Minibinder design against an APCDD1 domain-containing protein from Hyphomicrobiales

Target sequence: MKRLVLAGLLGATMAGGAAAQDSPLTGYWRGTYDCAQGLTGLNLTVRQFFGDSVEAVFHFYAVPQNPGVPTGCFKMSGRLDPATGAFFLESDESRWLVQPPNYVVVNFHGMLNRDGRAMRGQVDGPGCTRFALQRLERPPLAPEACTSALNLSGR

Starting binder sequence: QEEEEEEELDKLRDEFQKIMDENLEAMAATGSSSVTLDIPGKGKVTFKEYFELTMEETKEIKKAR

The predicted pose of the binder on its target:
Amino acid sequence: MKRLVLAGLLGATMAGGAAAQDSPLTGYWRGTYDCAQGLTGLNLTVRQFFGDSVEAVFHFYAVPQNPGVPTGCFKMSGRLDPATGAFFLESDESRWLVQPPNYVVVNFHGMLNRDGRAMRGQVDGPGCTRFALQRLERPPLAPEACTSALNLSGR
Amino acid sequence: QEEEEEEELDKLRDEFQKIMDENLEAMAATGSSSVTLDIPGKGKVTFKEYFELTMEETKEIKKAR
């Protein structure tokens, strides 16, 4: 009995975004952080590259509990330790994309949860304490200037 | 040998998670992001210092094959 079943060759041609270097941190994240201005909303877009290097865009905005916070965003870079989920992200004042008056950049030192769906940690900045974020399934709304610097949607 | 490495890294990850949570609690108690932790075997360090020690320890565990 010799019957060749049509091989799903088309199924084997996964167009992979070829992001072979994507990491557990790569994705869209949303939550809050606390700094001198009070509770603040945060969208963090992260992409990990070769050698566990990461880049991110930190997009902050007002939450209903603290409506006076202006919107802004800046670029960050850092590194992930995939063995522990520990990571840091750093920035500097030259990396603003949208800067409201009297705001300075902050840094992160944190940890990715084992399930890869949450992260938390320390915010390094004036009057800052902690951040906590959850993974999003889709990119959140953000000003174009904030999304054009780092886009994960396959383009 | 790979099982021993994975077990050792898993313990390190659990310890790091515990210290991270202690750091967050200390920050909440003092209202400051610049707190010092007293970590058994490592002495008094900031979380940023502990973070760097942990990343180095990961490298040493992987080298000890």

The site is a stretch of target strands and loops between Arg79 and Arg130. The 65-residue binder lays its first helix along target Thr84, Met111, Arg114, Arg120 and Gln122, and its second against Asp81, Ala86, Phe88 and His109. Every structure and effect described here is a model's prediction, untested by experiment.

Each round makes two replacements in the template, the best design so far, and is compared with it. Below, residues numbered up to 65 are the binder's and higher numbers are the target's.

Round 1. G31T with F51I is predicted to destabilize the complex severely. In the template, binder Phe51 rests on target Ala86, Phe87, Phe88 and His109, while loop residue Gly31 only grazes Thr129. The variant has no reliable pose. Branched isoleucine may cover this patch less well than a flat ring, though threonine could also strain the loop.

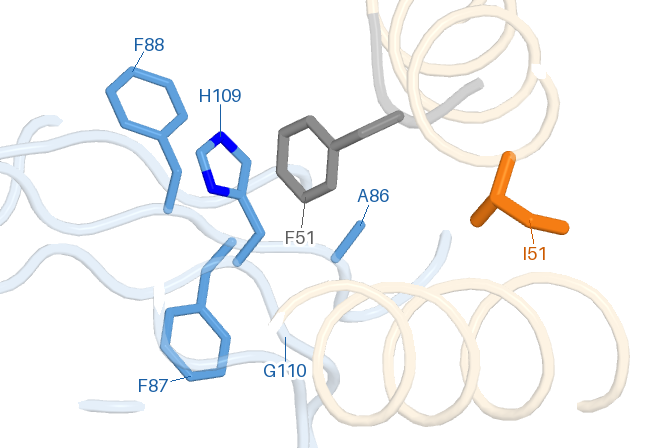
F51I overlaid on the template pose, with the old side chain gray, the new one orange and target residues, including Ala86, Phe88 and His109, blue. In every panel, a dashed line is a polar contact in that particular model; the discussion ignores those that don't recur across predictions.

Round 2. Q17S with L24V ranks worse. Binder Ser17 still touches target Met111, as the glutamine does, but Val24 leaves Arg120 and Gly121 for Arg130. The binder shifts, and Phe51 loses Phe87 and His109. Shortening both side chains may loosen the seating of the first helix.

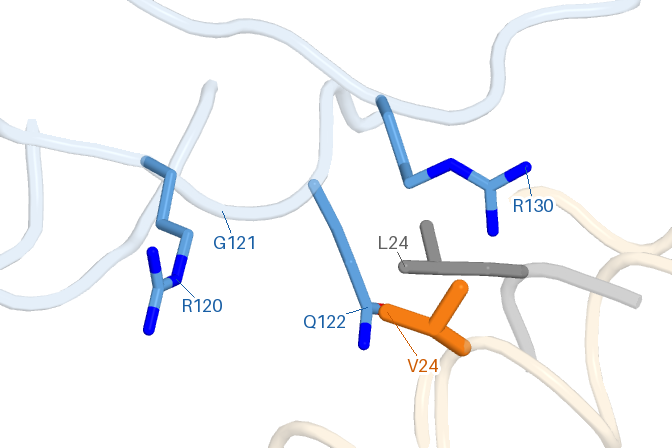
L24V with target Arg120, Gly121, Gln122 and Arg130.

Round 3. F51D with E52M comes out far behind in the prediction. No dependable pose emerges. Binder Glu52 hardly reaches target Arg79 in the template, so the likelier cause is aspartate at 51, which would put a charge against the largely nonpolar patch around Ala86 and Phe88.

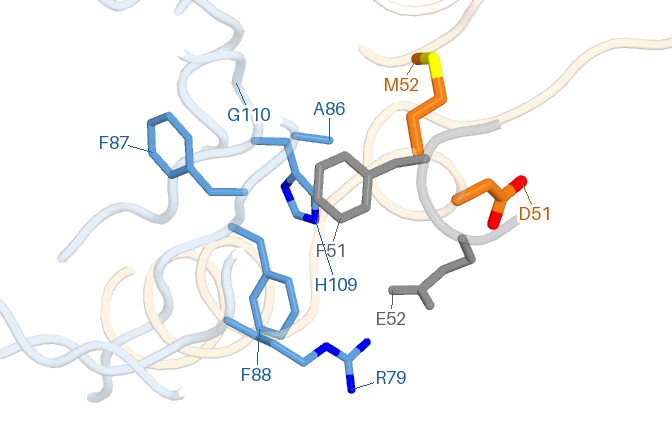
F51D and E52M overlaid on the template pose, near target Arg79, Ala86, Phe88 and His109.

Round 4. L12E with E52W is strongly disfavored by the calculation. Binder Leu12, which leans on target Thr84, becomes charged, and a bulky ring replaces the acid near Arg79. Either could upset the interface, and without a trustworthy pose the contacts cannot say which.

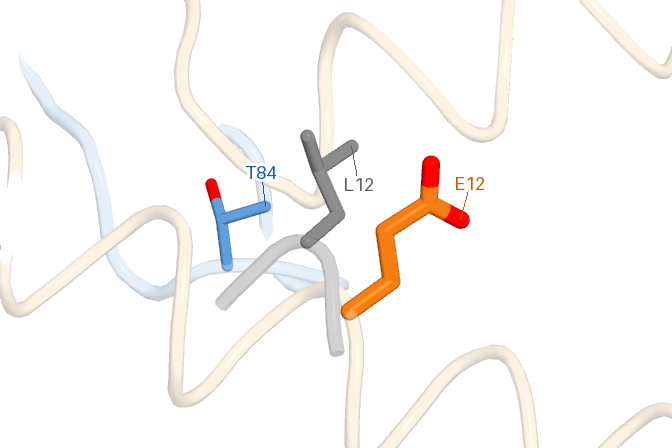
L12E overlaid on the template pose, beside target Thr84.

Round 5. With R13W and F47W, predicted binding is weaker. Binder Arg13 donates hydrogen bonds to the target backbone at Thr84 and Leu112. Tryptophan lies against Ala83, Thr84, Gly85 and Arg114 but keeps neither bond, and although Gln17 takes them up in the shifted pose, that apparently does not compensate. Trp47 also trades the phenylalanine's contact with Gln122 for Phe88.

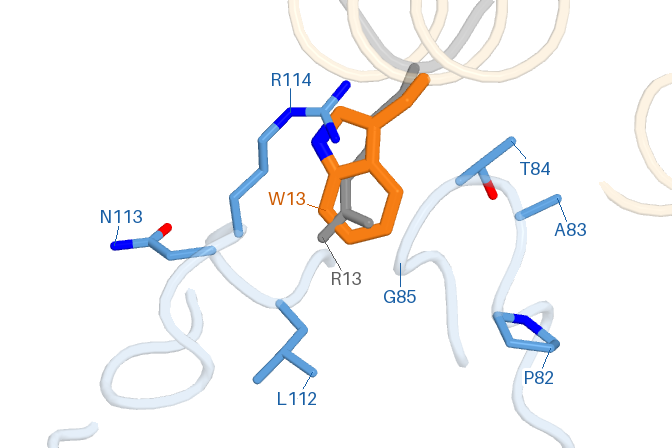
R13W among target Ala83, Thr84, Gly85, Leu112 and Arg114.

Round 6. F51L with K62E comes out behind in the prediction. Binder Leu51 holds on to target Ala86, Phe87 and Phe88 but misses His109, and the pose moves. Position 62 only brushes Ala83 with either charge, which suggests that the cost lies in losing the aromatic ring.

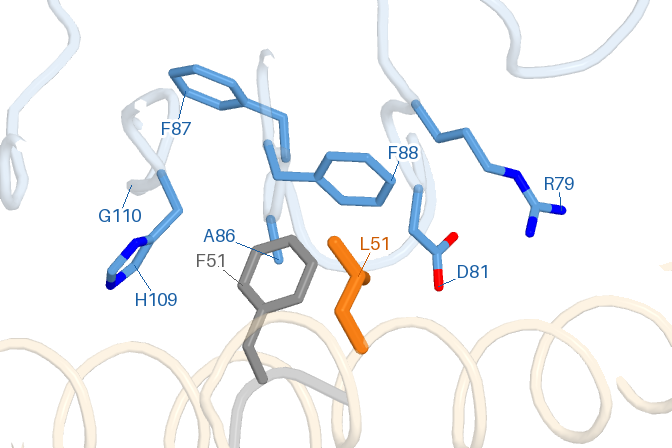
F51L facing target Ala86, Phe87, Phe88 and His109.

Round 7. D14E with M20Y is predicted to destabilize the complex. Binder Met20 sits on target Gly110 and Met111. Tyrosine reaches further, hydrogen bonding to His109 and the Gln122 backbone, but the binder moves and Asn23 loses its own bond to Gln122. Glu14 also gives up the aspartate's salt bridge to Arg114. The new bonds seem to come at the expense of existing ones.

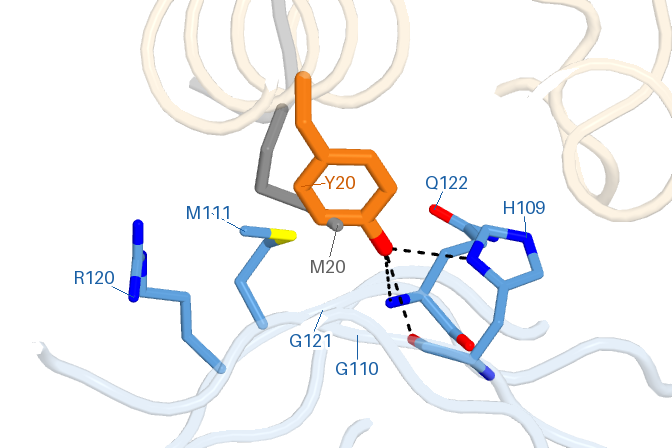
M20Y with target His109, Gly110, Met111, Gly121 and Gln122.

Round 8. R13K with T58L ranks much worse. In the template, binder Arg13 bonds to the target backbone and Thr58 to Asp81; the variant cannot be placed reliably. Lysine keeps the charge but lacks arginine's broad, hydrogen-bonding guanidinium group, and leucine cannot bond to Asp81. Either change may contribute.

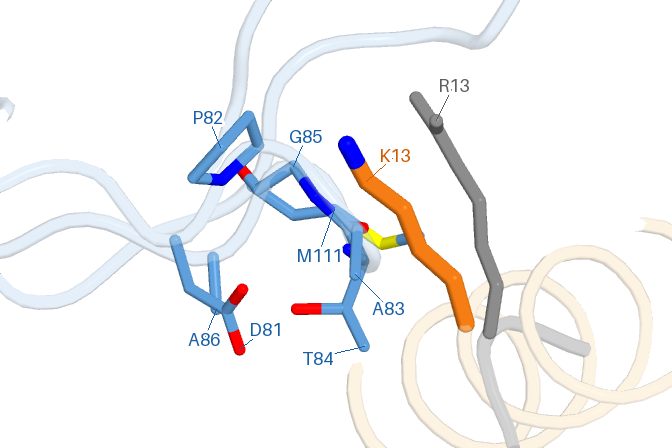
R13K overlaid on the template pose, near target Ala83, Thr84, Gly85 and Met111.

Round 9. Predicted binding is far weaker with L24A and K48Q. The replacements cut back binder Leu24, which covers target Arg120 and Gly121, and neutralize Lys48, which rests on His109. The resulting pose is uncertain. Alanine may be too short to reach the strand, but its effect is not isolated.

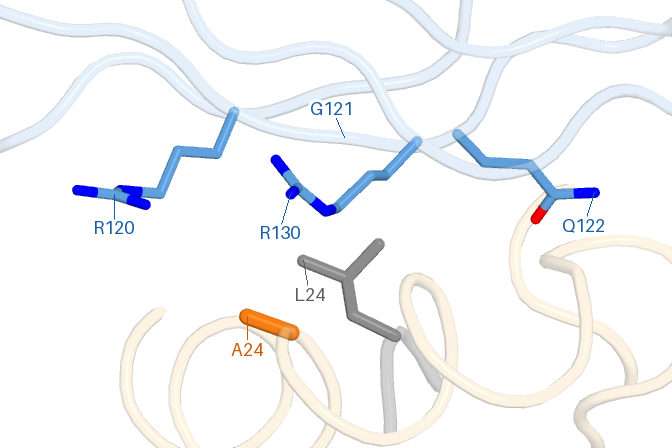
L24A with target Arg120, Gly121, Gln122 and Arg130.

Round 10. L24N with M27A ranks about level, and the template stays. Binder Asn24 contacts target Gly121 and Arg130 and hydrogen bonds to Gln122, while Ala27 keeps Gln122 but loses Thr129. In the shifted pose, Ser33 bonds to the Val123 backbone. Polar contacts appear to offset the lost packing, so position 24 need not be hydrophobic.

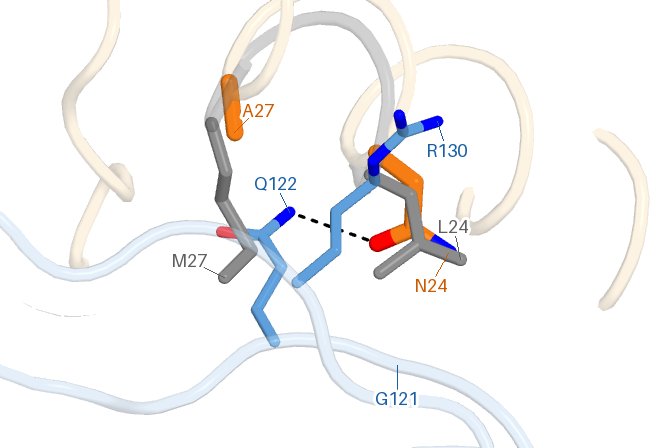
L24N and M27A near target Gly121, Gln122 and Arg130, with the old binder overlaid on the new pose.

Round 11. The calculation disfavors D10A with M20Y. Binder Tyr20 makes the same bonds as in round 7, and again the pose shifts, this time costing Arg13 its bond to the target Thr84 backbone. Ala10 loses the aspartate's salt bridge to Arg114. Tyrosine may be too large here, but both rounds that test it also break a bridge to Arg114.

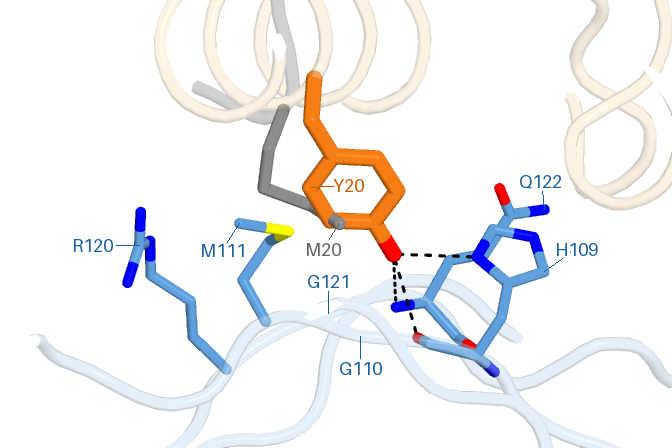
M20Y against target His109, Gly110, Met111, Gly121 and Gln122.

Round 12. R13K with D21N is predicted to destabilize the complex greatly. The model finds no convincing pose. Binder Asn21 lacks the charge that pairs Asp21 with target Arg120, a plausible loss in itself. Still, the same result with lysine in round 8 suggests that position 13 needs more than a positive charge.

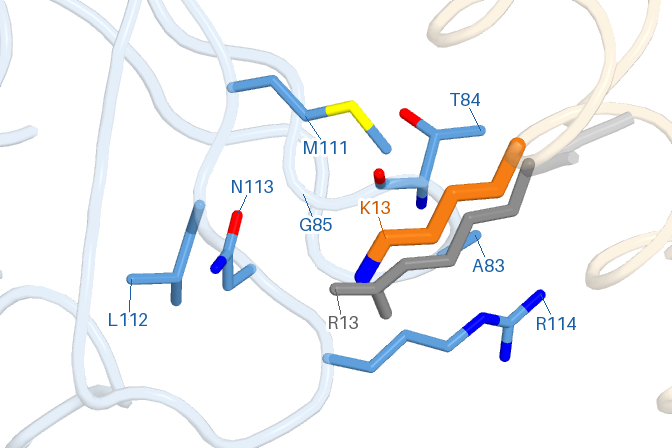
R13K overlaid on the template pose, near target Thr84, Met111, Leu112 and Arg114.

Round 13. Q17E with F51K ranks far worse. Binder position 17, which touches target Met111, becomes acidic, and lysine replaces the ring on Ala86 and Phe88. No reliable pose remains. Together with round 3, this suggests that the patch accepts neither charge, and it leaves the effect of Glu17 unknown.

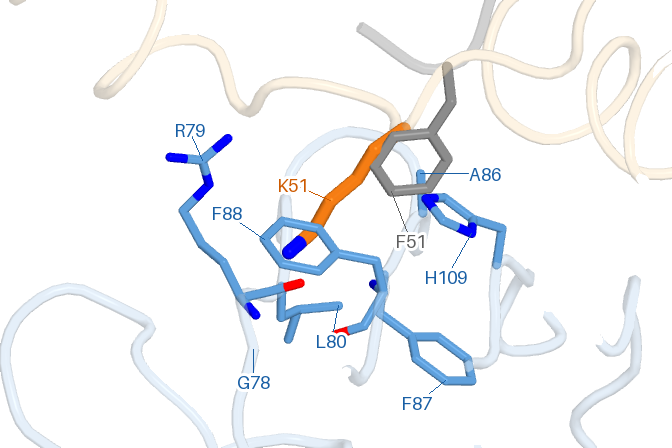
F51K overlaid on the template pose, near target Arg79, Ala86, Phe88 and His109.

Round 14. L12A with K48E leaves predicted binding essentially unchanged, so the template is kept. Binder Ala12 all but loses target Thr84, and Glu48 leaves His109 to sit near the like charge of Glu90. As the pose adjusts, Phe16 reaches Thr84 and Gln17 bonds to the Thr84 and Leu112 backbone, perhaps making up the difference. Neither Leu12 nor Lys48 looks indispensable.

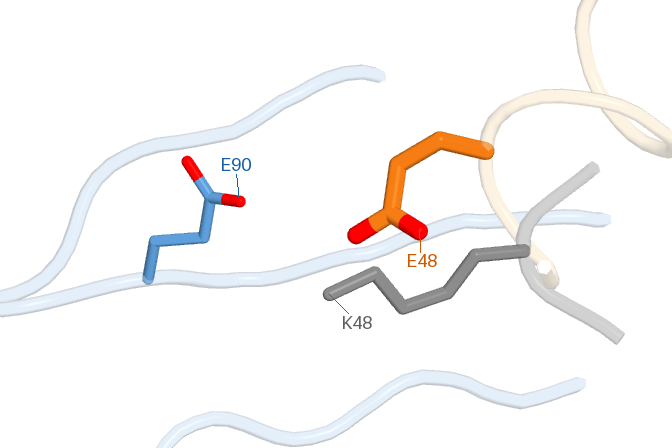
K48E near target Glu90, with the old binder overlaid on the new pose.

Round 15. F16A with L24F comes out behind in the prediction. Binder Ala16 keeps target Met111 but no longer reaches Ala86. Phe24 leaves Gly121 and spreads from Arg120 onto Arg130, Phe131 and Ala132, while Asn23 loses its bond to Gln122. Extra packing at the edge apparently does not repay these losses.

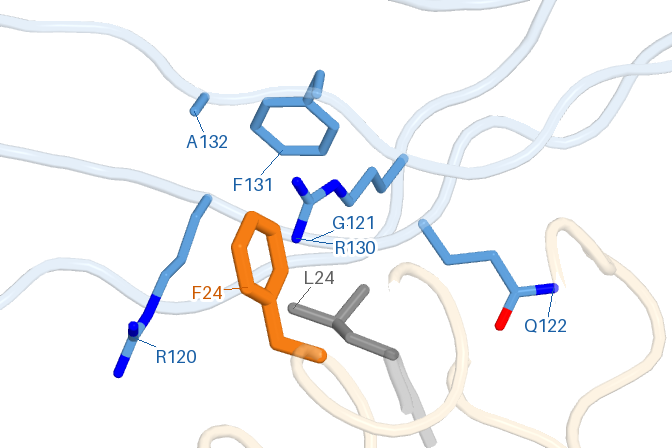
L24F with target Arg120, Arg130, Phe131 and Ala132.

Round 16. Q17E with S32H is favored by the calculation and becomes the template. Binder Glu17 keeps the contact with target Met111 and adds a salt bridge to Arg114. Ser32 only skims Cys128 and Thr129, and His32 makes no lasting contact. The pose shifts: Ser34 forms a backbone hydrogen bond with Gln122, Lys48 moves from His109 to Phe88 and Glu90, and Thr58 now rests on Ala83. The added charge pairing at Arg114 is the simplest explanation, though His32 may help by reshaping the loop.

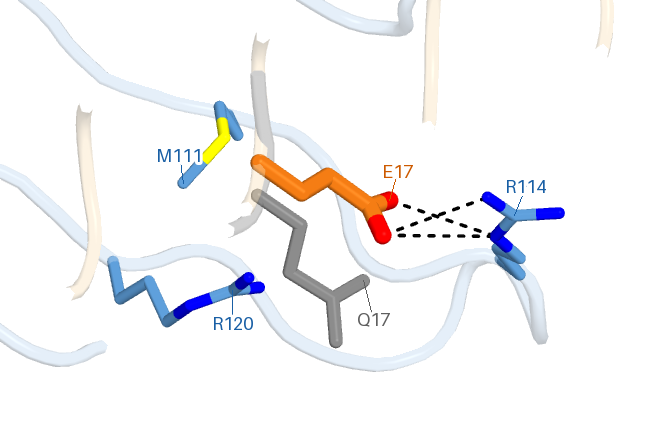
Q17E with target Met111, Arg114 and Arg120.

Round 17. K48R with T58V is predicted to stabilize the complex further, and both replacements are carried forward. Like the lysine, binder Arg48 lies on target Phe88 and pairs with Glu90, though it also approaches the positive Arg79. Val58 touches Ala83, as the threonine does. The contacts change too little to explain the gain. Arginine's flat end may suit the ring and carboxylate better, or nonpolar valine may suit the alanine.

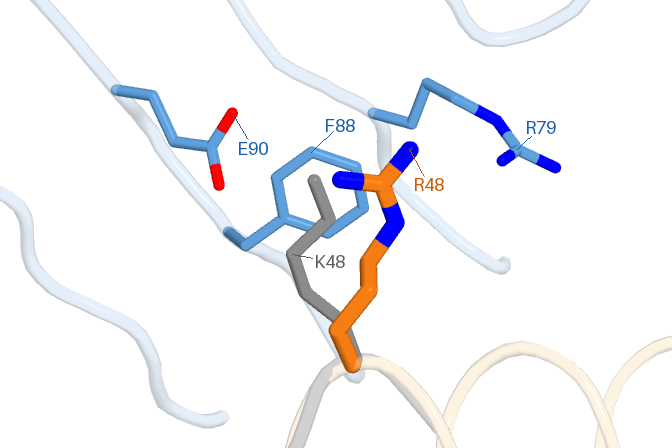
K48R with target Arg79, Phe88 and Glu90.

Round 18. R13Q with A28I comes out far behind in the prediction. Binder Gln13 keeps the bond to the target Thr84 backbone but loses the one to Leu112, and ending the repulsion with Arg114 brings no net benefit. Ile28 settles on Arg130, which the alanine scarcely reaches, while Leu24 loses Arg130 and Asn23 loses its bond to Gln122. Arginine's long reach probably matters, although crowding by isoleucine may contribute.

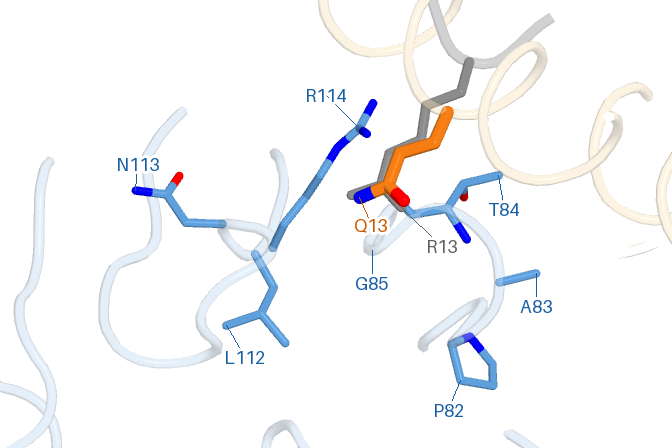
R13Q with target Thr84, Leu112 and Arg114.

Round 19. With D21S and M55I, predicted binding is much weaker. Serine cannot form binder Asp21's salt bridge to target Arg120, and branched isoleucine replaces the flexible Met55 that lies on Asp81. The variant has no dependable pose. As in round 12, loss of the acid at 21 is a suspect, but it is not tested alone.

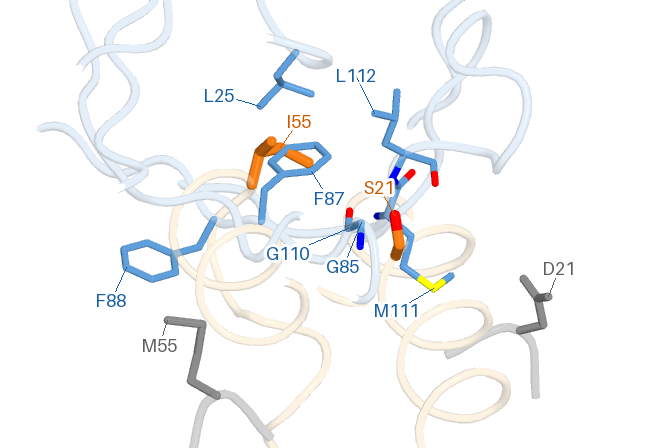
M55I and D21S overlaid on the template pose, with target residues including Phe87, Phe88, Gly110 and Met111.

The best design is that of round 17, carrying Q17E, S32H, K48R and T58V. It ranks far better than the start, and its interface is predicted with confidence.

Final binder sequence: QEEEEEEELDKLRDEFEKIMDENLEAMAATGHSSVTLDIPGKGKVTFREYFELTMEEVKEIKKAR

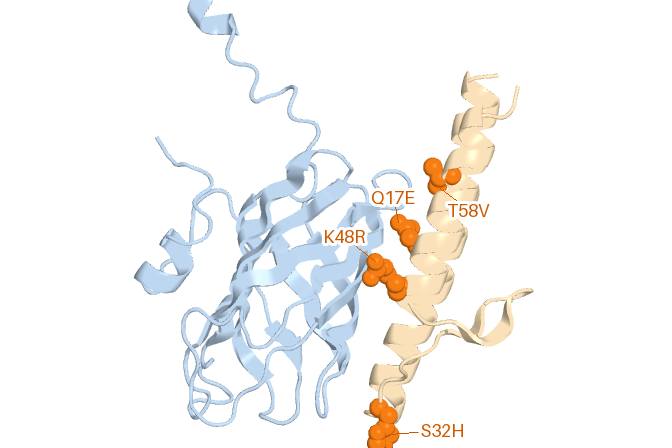
The final complex, with the target pale blue, the binder pale orange and side chains that differ from the start as orange spheres.

Because replacements come in pairs, what this target wants is inferred from patterns. The predictions most consistently favor two binder anchors: an aromatic Phe51 on the target's Ala86 and Phe88 patch, and Arg13 bonding to the backbone at Thr84 and Leu112. Every variant that changes either ranks worse. Around them, the predictions favor acids at 14, 17 and 21 facing target Arg114 and Arg120, and Phe16 and Met20 packed on Met111. On the second helix they favor arginine at 48 by Phe88 and Glu90, methionine at 55 on Asp81, and a compact valine at 58 by Ala83.

There is some freedom at binder positions 12, 24, 27 and 48, since L12A with K48E and L24N with M27A are both about neutral. The predictions argue against charged or aliphatic side chains at 51, lysine, glutamine or tryptophan at 13, and removing the acid at 21. Added bulk at 20, 24 or 28 makes new contacts, but none of the variants that carry it comes out ahead.